# A nanobody against a DUF1893 protein

The target is a DUF1893 domain-containing protein from Bacillota, and the sequence used may be just one domain of it.

Target sequence: MKDLELAKESLIQRDLTIAIAKEDKIIFTSTDKGIKPIYTAVLELKEDLRGASIADRVIGRAAAILCKYAGIRKLYTKLISDEAIKILENGSISFFYDESSPYIKNRDKTDMCPVEKLSQEVESPEELIQKISEFLDRMKQRA

Starting nanobody: DVQLVESGGGLVQPGGSLRLSCAASESSFRSYTMAWYRQGPGEQRELVAVINSVGNTMYADSVKGRFTISRDNAKNMVYLLMSNLRPEDTAVYYCNRYSGGPWGQGTQVTVSS

Modelled complex:
Amino acid sequence: MKDLELAKESLIQRDLTIAIAKEDKIIFTSTDKGIKPIYTAVLELKEDLRGASIADRVIGRAAAILCKYAGIRKLYTKLISDEAIKILENGSISFFYDESSPYIKNRDKTDMCPVEKLSQEVESPEELIQKISEFLDRMKQRA
Amino acid sequence: DVQLVESGGGLVQPGGSLRLSCAASESSFRSYTMAWYRQGPGEQRELVAVINSVGNTMYADSVKGRFTISRDNAKNMVYLLMSNLRPEDTAVYYCNRYSGGPWGQGTQVTVSS
């Protein structure tokens, strides 16, 4: 409970998009939106994420798969998708959320989030990581 | 807009048991993570137990193994079963959404040594 509450308080009080805590310390934070923060944390922290607690503003299917892959133990989010719940409820992660929604919307709230869409096409974390990498590369080239 | 009414508090002997109830007035109750908090004399309100809509739970170390949070989504109810009560458990107990929100009046639990 202590690590999760630390992460949740940091998320809210510091207006972050993500905070990760382990062994009574914050080990990762970001204010970047979308899938990039959790994707970055998974790739950079690797085994240091095992047993960690995460607070994130929004958890969709892709982020849920990444959390399971990373060995996250406890999770809090303000908004969770129904597909993320399905991913998490079959595992060992203790997860808590403010609200649920059928799916995660894009920034304009006119359609499903692009990463939410691509996550529906994959089942393995390794394939998902590859597709997220390709997605993020395309976003850099368009900007 | 959720109204929350706590009940079931009282005076008990050390080692005794109580079951607290929290009635919610809100149709969207099923989608919320709910929690019990407590505030002892001169203390800050502290988190006691948490339950999400699918039954995952989390407890403060001070109550783990003695308290059980549960919910009945059909009745919009949250419960806290408290066993093996100690004088340190004396507090006003509140339920709320884990996200926060307006506080009810709470229900007083007094464990007399």

The site centres on the target's stretch from Ser94 to Ser101, which is mostly strand. Around it lie the strand residues Lys74 and Tyr76, the amino-terminal helix with Glu5 and Lys8, and a helix running through Asp82 and Glu89. Residues are numbered sequentially along each chain, without an antibody numbering scheme.

Every structure here is predicted, and every verdict on binding is computed from those structures rather than measured. Each design is compared with the parent sequence, meaning the best one so far, and all swaps are in the binder.

## Side chains in the three CDR loops

Does Y98F give the binder better predicted affinity than the parent sequence has? In CDR3, Tyr98 lies against the target's Glu5, Lys8, Tyr76 and Phe96, with hydrogen bonds to Glu5 and, through its own backbone, to Lys8.

No, predicted affinity is poorer. Phenylalanine keeps the other contacts but loses those with Glu5. It lacks only tyrosine's hydroxyl, so that group's bond to the carboxylate probably matters.

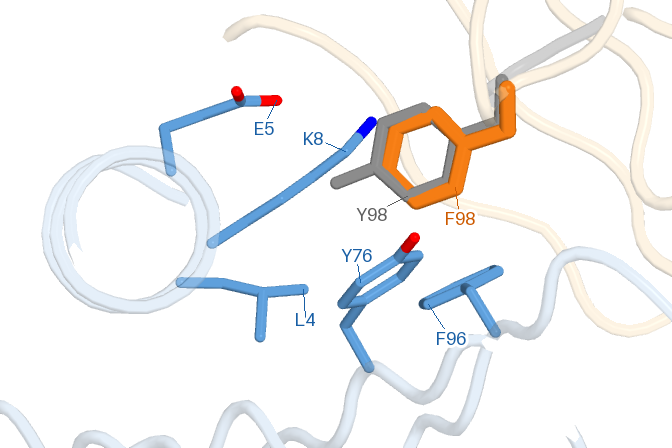
Y98F beside the target's Glu5, Lys8, Tyr76 and Phe96, with the old side chain gray, the new one orange and target residues blue. In every panel, a dashed line is a polar contact in that particular model; the text follows the consensus of the predictions, so the two can differ.

Would Y32F strengthen the binder's modelled grip? Tyr32, in CDR1, only grazes the target's Asp98 and Glu99.

No, predicted binding stays roughly where it was, and the swap is not kept. Phe32 rests against Glu99, and this hydroxyl, with no bond to the target, seems dispensable.

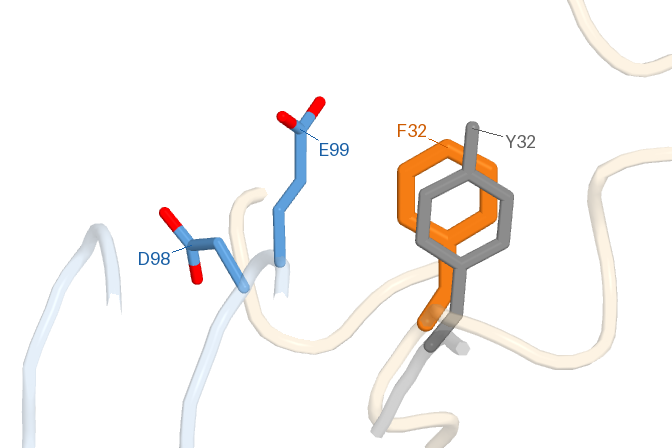
Y32F near the target's Asp98 and Glu99.

How does S53W stack up against the parent sequence on predicted binding? Ser53, in CDR2, makes a hydrogen bond to the target's Tyr97.

It falls behind. The variant cannot be placed reliably on the target, so its contacts are unknown. A bulky indole may fit poorly where a small hydroxyl meets Tyr97.

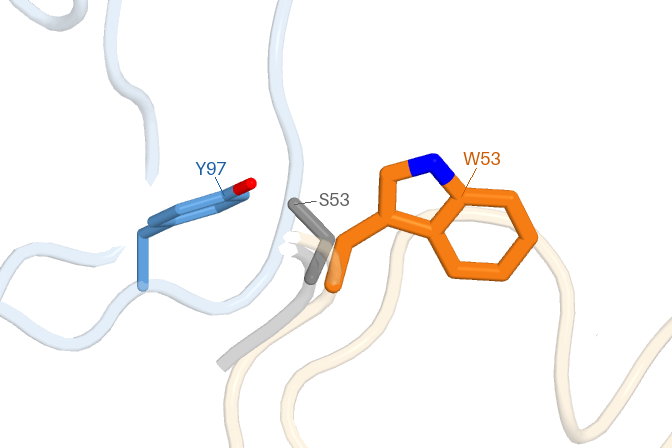
S53W beside the target's Tyr97.

How would predicted binding shift if the binder took on Y98H? This replaces the tyrosine that bonds to the target's Glu5 and leans on Lys8, Tyr76 and Phe96.

It would likely weaken a great deal, and no dependable bound arrangement emerges. Histidine can form hydrogen bonds, but it is probably too short to reach Glu5 and offers less nonpolar surface than tyrosine or phenylalanine.

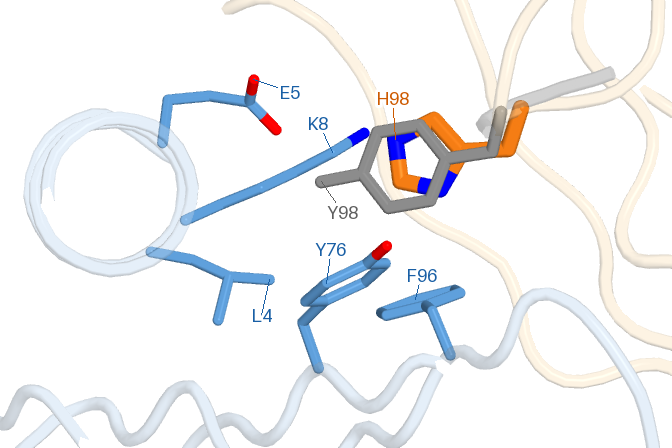
Y98H with the target's Glu5, Lys8, Tyr76 and Phe96.

## Position 31 of CDR1

Does S31H give the binder better predicted affinity? Ser31 sits at the fringe of the interface, scarcely meeting the target's Tyr97 through Ser100.

No, predicted affinity is about equal, so serine stays. Histidine skims the same residues, and its added size apparently finds no partner.

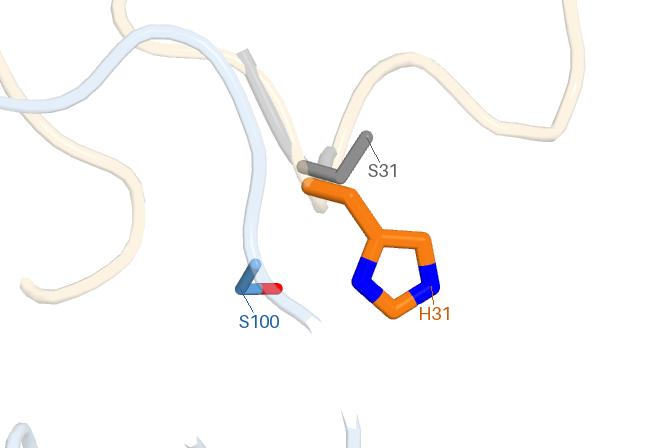
S31H near the target's Ser100.

Would S31R strengthen the modelled grip? It replaces the same serine, which makes only glancing contact with the target's Tyr97 through Ser100.

Yes, it strengthens predicted binding and joins the parent sequence. Arg31 forms a salt bridge with the target's Asp82, hydrogen-bonds to Ser100, including backbone to backbone, and lies along Ser100, Ser101 and Pro102. Elsewhere, the binder's Ser53 gains a backbone hydrogen bond to the target's Tyr97, and its Val54 meets the target's Ile85. Arginine's reach and positive charge probably anchor the loop and help seat neighbouring CDR2.

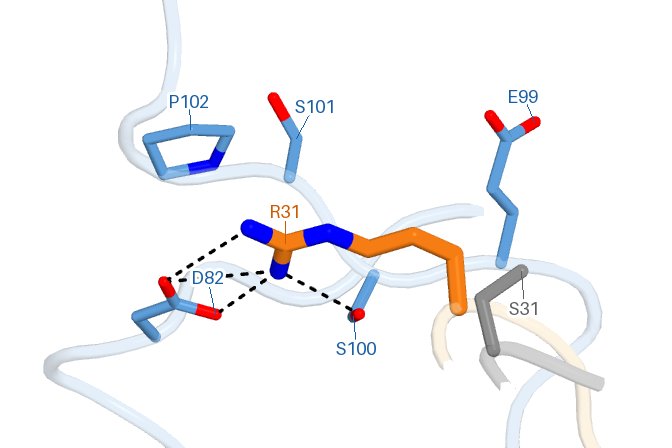
S31R with the target's Asp82, Ser100, Ser101 and Pro102.

How does R31L compare with the parent sequence on predicted binding? Arg31 holds the target's Asp82 by a salt bridge and Ser100 by hydrogen bonds.

It ranks far behind. Leucine only brushes the target's Tyr97 through Ser100, and CDR2 loses the backbone bond to Tyr97 and contacts with Ile85 and Phe95. A greasy side chain appears to be no substitute for arginine's charged tip.

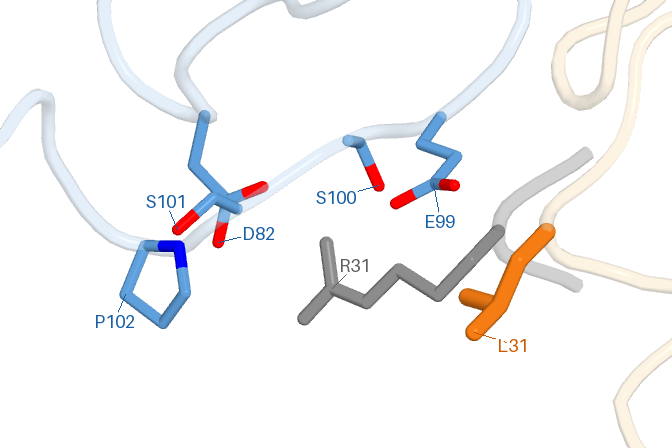
R31L with the target's Asp82 and Glu99 through Pro102.

How would predicted binding shift with R31V? The residue replaced is again the arginine linking the target's Asp82 and Ser100.

It would likely weaken sharply. Valine hardly reaches the target, and the CDR2 backbone bond to Tyr97 and contact with Ile85 disappear again. The binder's Thr33 gains a backbone-to-backbone bond with the target's Tyr97, but that evidently cannot make up for losing arginine.

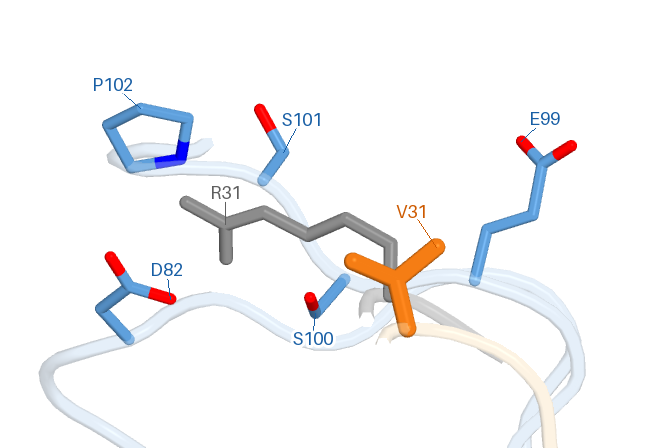
R31V with the target's Asp82 and Glu99 through Pro102.

## Around the target's Phe96 and Tyr97

Does T33Y give the binder better predicted affinity? Thr33, in CDR1, touches the target's Phe96 and hydrogen-bonds to the backbone of Tyr97.

No, predicted affinity is far poorer, and the modelled complex is too uncertain to interpret. A residue this close to the target's backbone probably has no room for a ring.

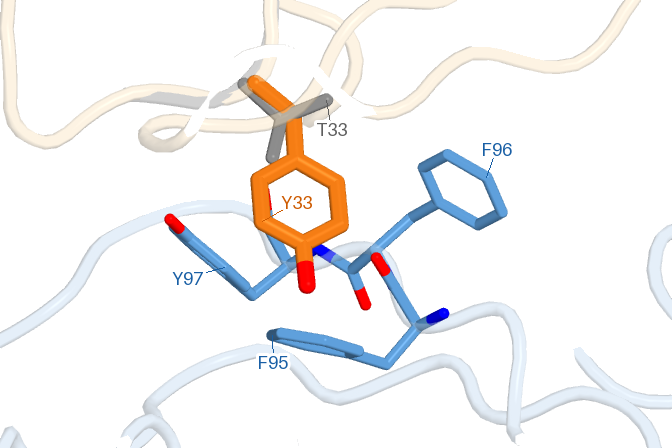
T33Y, laid onto the earlier design's pose, beside the target's Phe95, Phe96 and Tyr97.

Would S53R strengthen the modelled grip? Ser53 now bonds to the target's Tyr97 through both side chain and backbone.

No, it greatly weakens the predicted grip. Arg53 still bonds to Tyr97 and lies against it, but the backbone bond is gone. The binder's Arg31 also loses its salt bridge to the target's Asp82 and its backbone bond with Ser100. Together with the tryptophan result, this suggests that large side chains here disturb the fit.

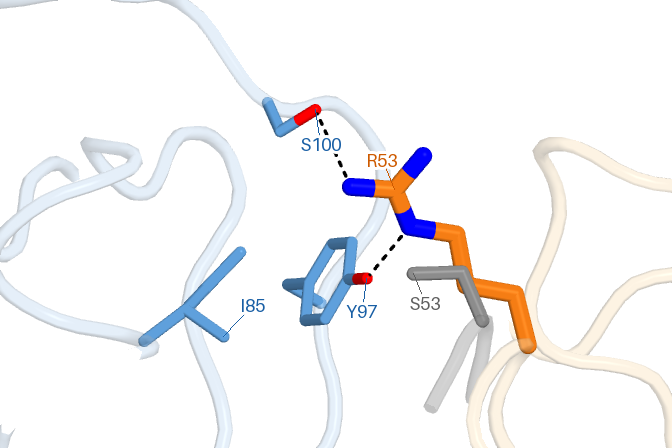
S53R with the target's Ile85, Tyr97 and Ser100.

How does T33N stack up on predicted binding? It replaces the threonine that sits against the target's Phe96 and bonds to the Tyr97 backbone.

It comes in behind the parent sequence. Asparagine keeps both interactions and adds contact with Tyr97, while the binder's Asn56 gains a bond to the target's Phe95 backbone. However, CDR1 loses its backbone bond with the target's Ser100 and its contact with Glu99. Even a little extra length may nudge the loop out of place.

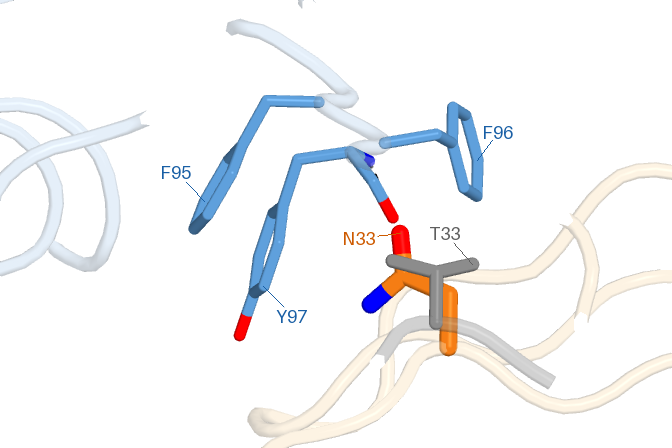
T33N beside the target's Phe95, Phe96 and Tyr97.

How would predicted binding shift if the binder took on T33W and Y98W together? Both old residues touch the target's Phe96, with Thr33 also bonding to Tyr97 and Tyr98 to Glu5 and Lys8.

It would likely weaken a great deal, and no trustworthy placement is found. The blame cannot be divided, although earlier designs suggest trouble at both positions: bulk at 33 and a missing hydroxyl at 98.

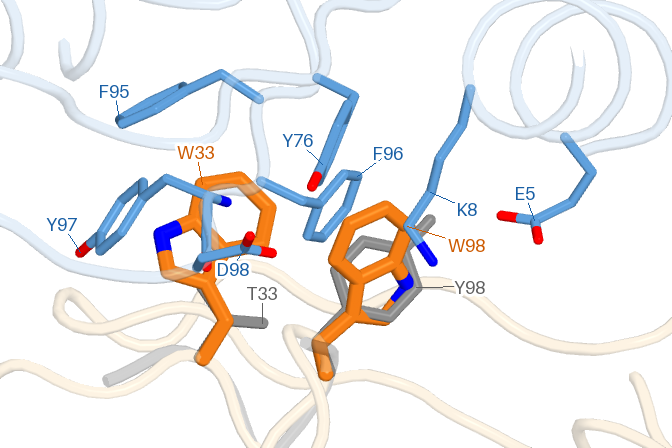
T33W and Y98W, laid onto the earlier design's pose, with the target's Glu5, Lys8, Tyr76, Phe96 and Tyr97.

## CDR2 and the target's Phe95

Does V54I with T57F give the binder better predicted affinity? Val54 contacts the target's Ile85 and Phe95, while Thr57 only grazes Phe96.

No, predicted affinity is poorer. Ile54 keeps Phe95 but loses Ile85, and Phe57 stays as peripheral as threonine. The backbone bonds from the binder's Arg31 to the target's Ser100 and from its Ser53 to Tyr97 also vanish. The added bulk may shift the loops, but neither swap can be singled out.

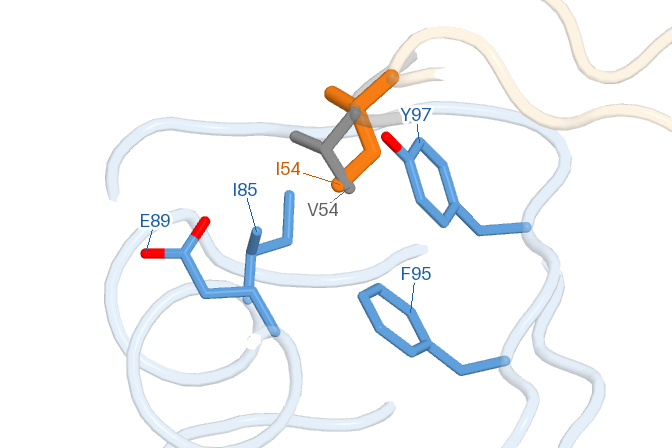
V54I with the target's Ile85, Glu89, Phe95 and Tyr97.

Would N56Y strengthen the modelled grip? Asn56 rests against the target's Phe95.

Yes, it strengthens predicted binding and is carried forward. Tyr56 hydrogen-bonds to the backbone of the target's Leu88, Asn90 and Gly91, and lies against Glu89, Ser94, Phe95 and Phe96. A ring bearing a polar group probably suits this spot because it can cover surface while reaching backbone atoms at the helix end.

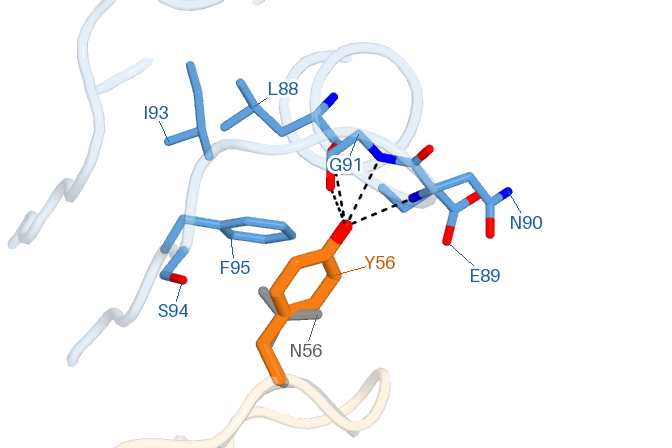
N56Y with the target's Leu88 through Gly91, Ser94 and Phe95.

How does T33S with Y56H stack up on predicted binding? Thr33 touches the target's Phe96 and bonds to the Tyr97 backbone, while Tyr56 bonds to the backbone of Leu88, Asn90 and Gly91 and covers Phe95 and its neighbours.

It comes out ahead and becomes the parent sequence. Ser33 keeps the bonds to Tyr97 but gives up Phe96. His56 bonds to the backbone of the target's Glu89 and Ile93 and lies against Glu89 and Phe95. Elsewhere, the binder's Arg31 loses touch with Pro102, and its Val54 with Phe95. Smaller residues may seat more comfortably, but the contacts do not clearly explain the gain, and neither swap can claim it alone.

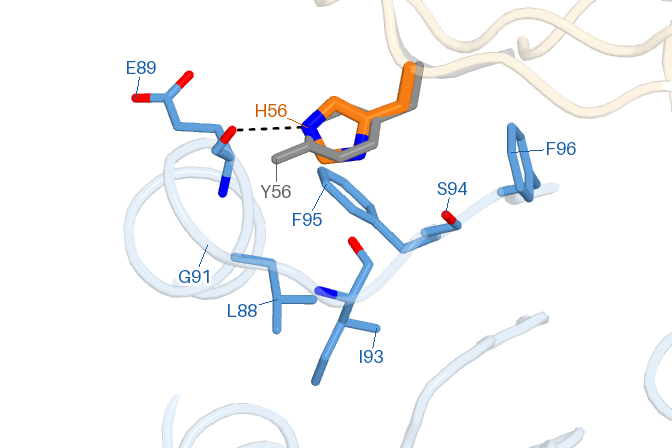
Y56H with the target's Glu89, Ile93 and Phe95.

## The whole interface

The best design carries S31R, T33S and N56H relative to the start. It is predicted to bind far better than the starting nanobody, and its interface is modelled with confidence.

Final sequence: DVQLVESGGGLVQPGGSLRLSCAASESSFRRYSMAWYRQGPGEQRELVAVINSVGHTMYADSVKGRFTISRDNAKNMVYLLMSNLRPEDTAVYYCNRYSGGPWGQGTQVTVSS

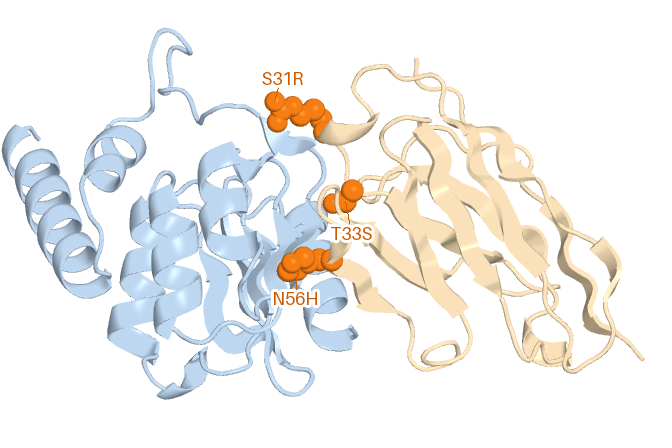
The whole final complex, with the target pale blue, the binder pale orange and the side chains that differ from the start as orange spheres.

What does this target want from a binder? The predictions favor arginine at binder position 31, reaching the target's Asp82 and Ser100, and tyrosine at 98, bonding to Glu5 while lying against Lys8, Tyr76 and Phe96. They favor small hydroxyl-bearing residues at 33 and 53 to bond with the target's Tyr97. At 56 they favor a polar ring that meets the target's Phe95 and the backbone near Glu89: tyrosine, or histidine when paired with Ser33. The binder's Leu47, Val50 and Met58 add nonpolar contact around the target's amino terminus and Phe96, though no design varies them.

The predictions argue against larger side chains at 33 or 53, aliphatic replacements for Arg31, other rings at 98, and enlarging 54 and 57 together.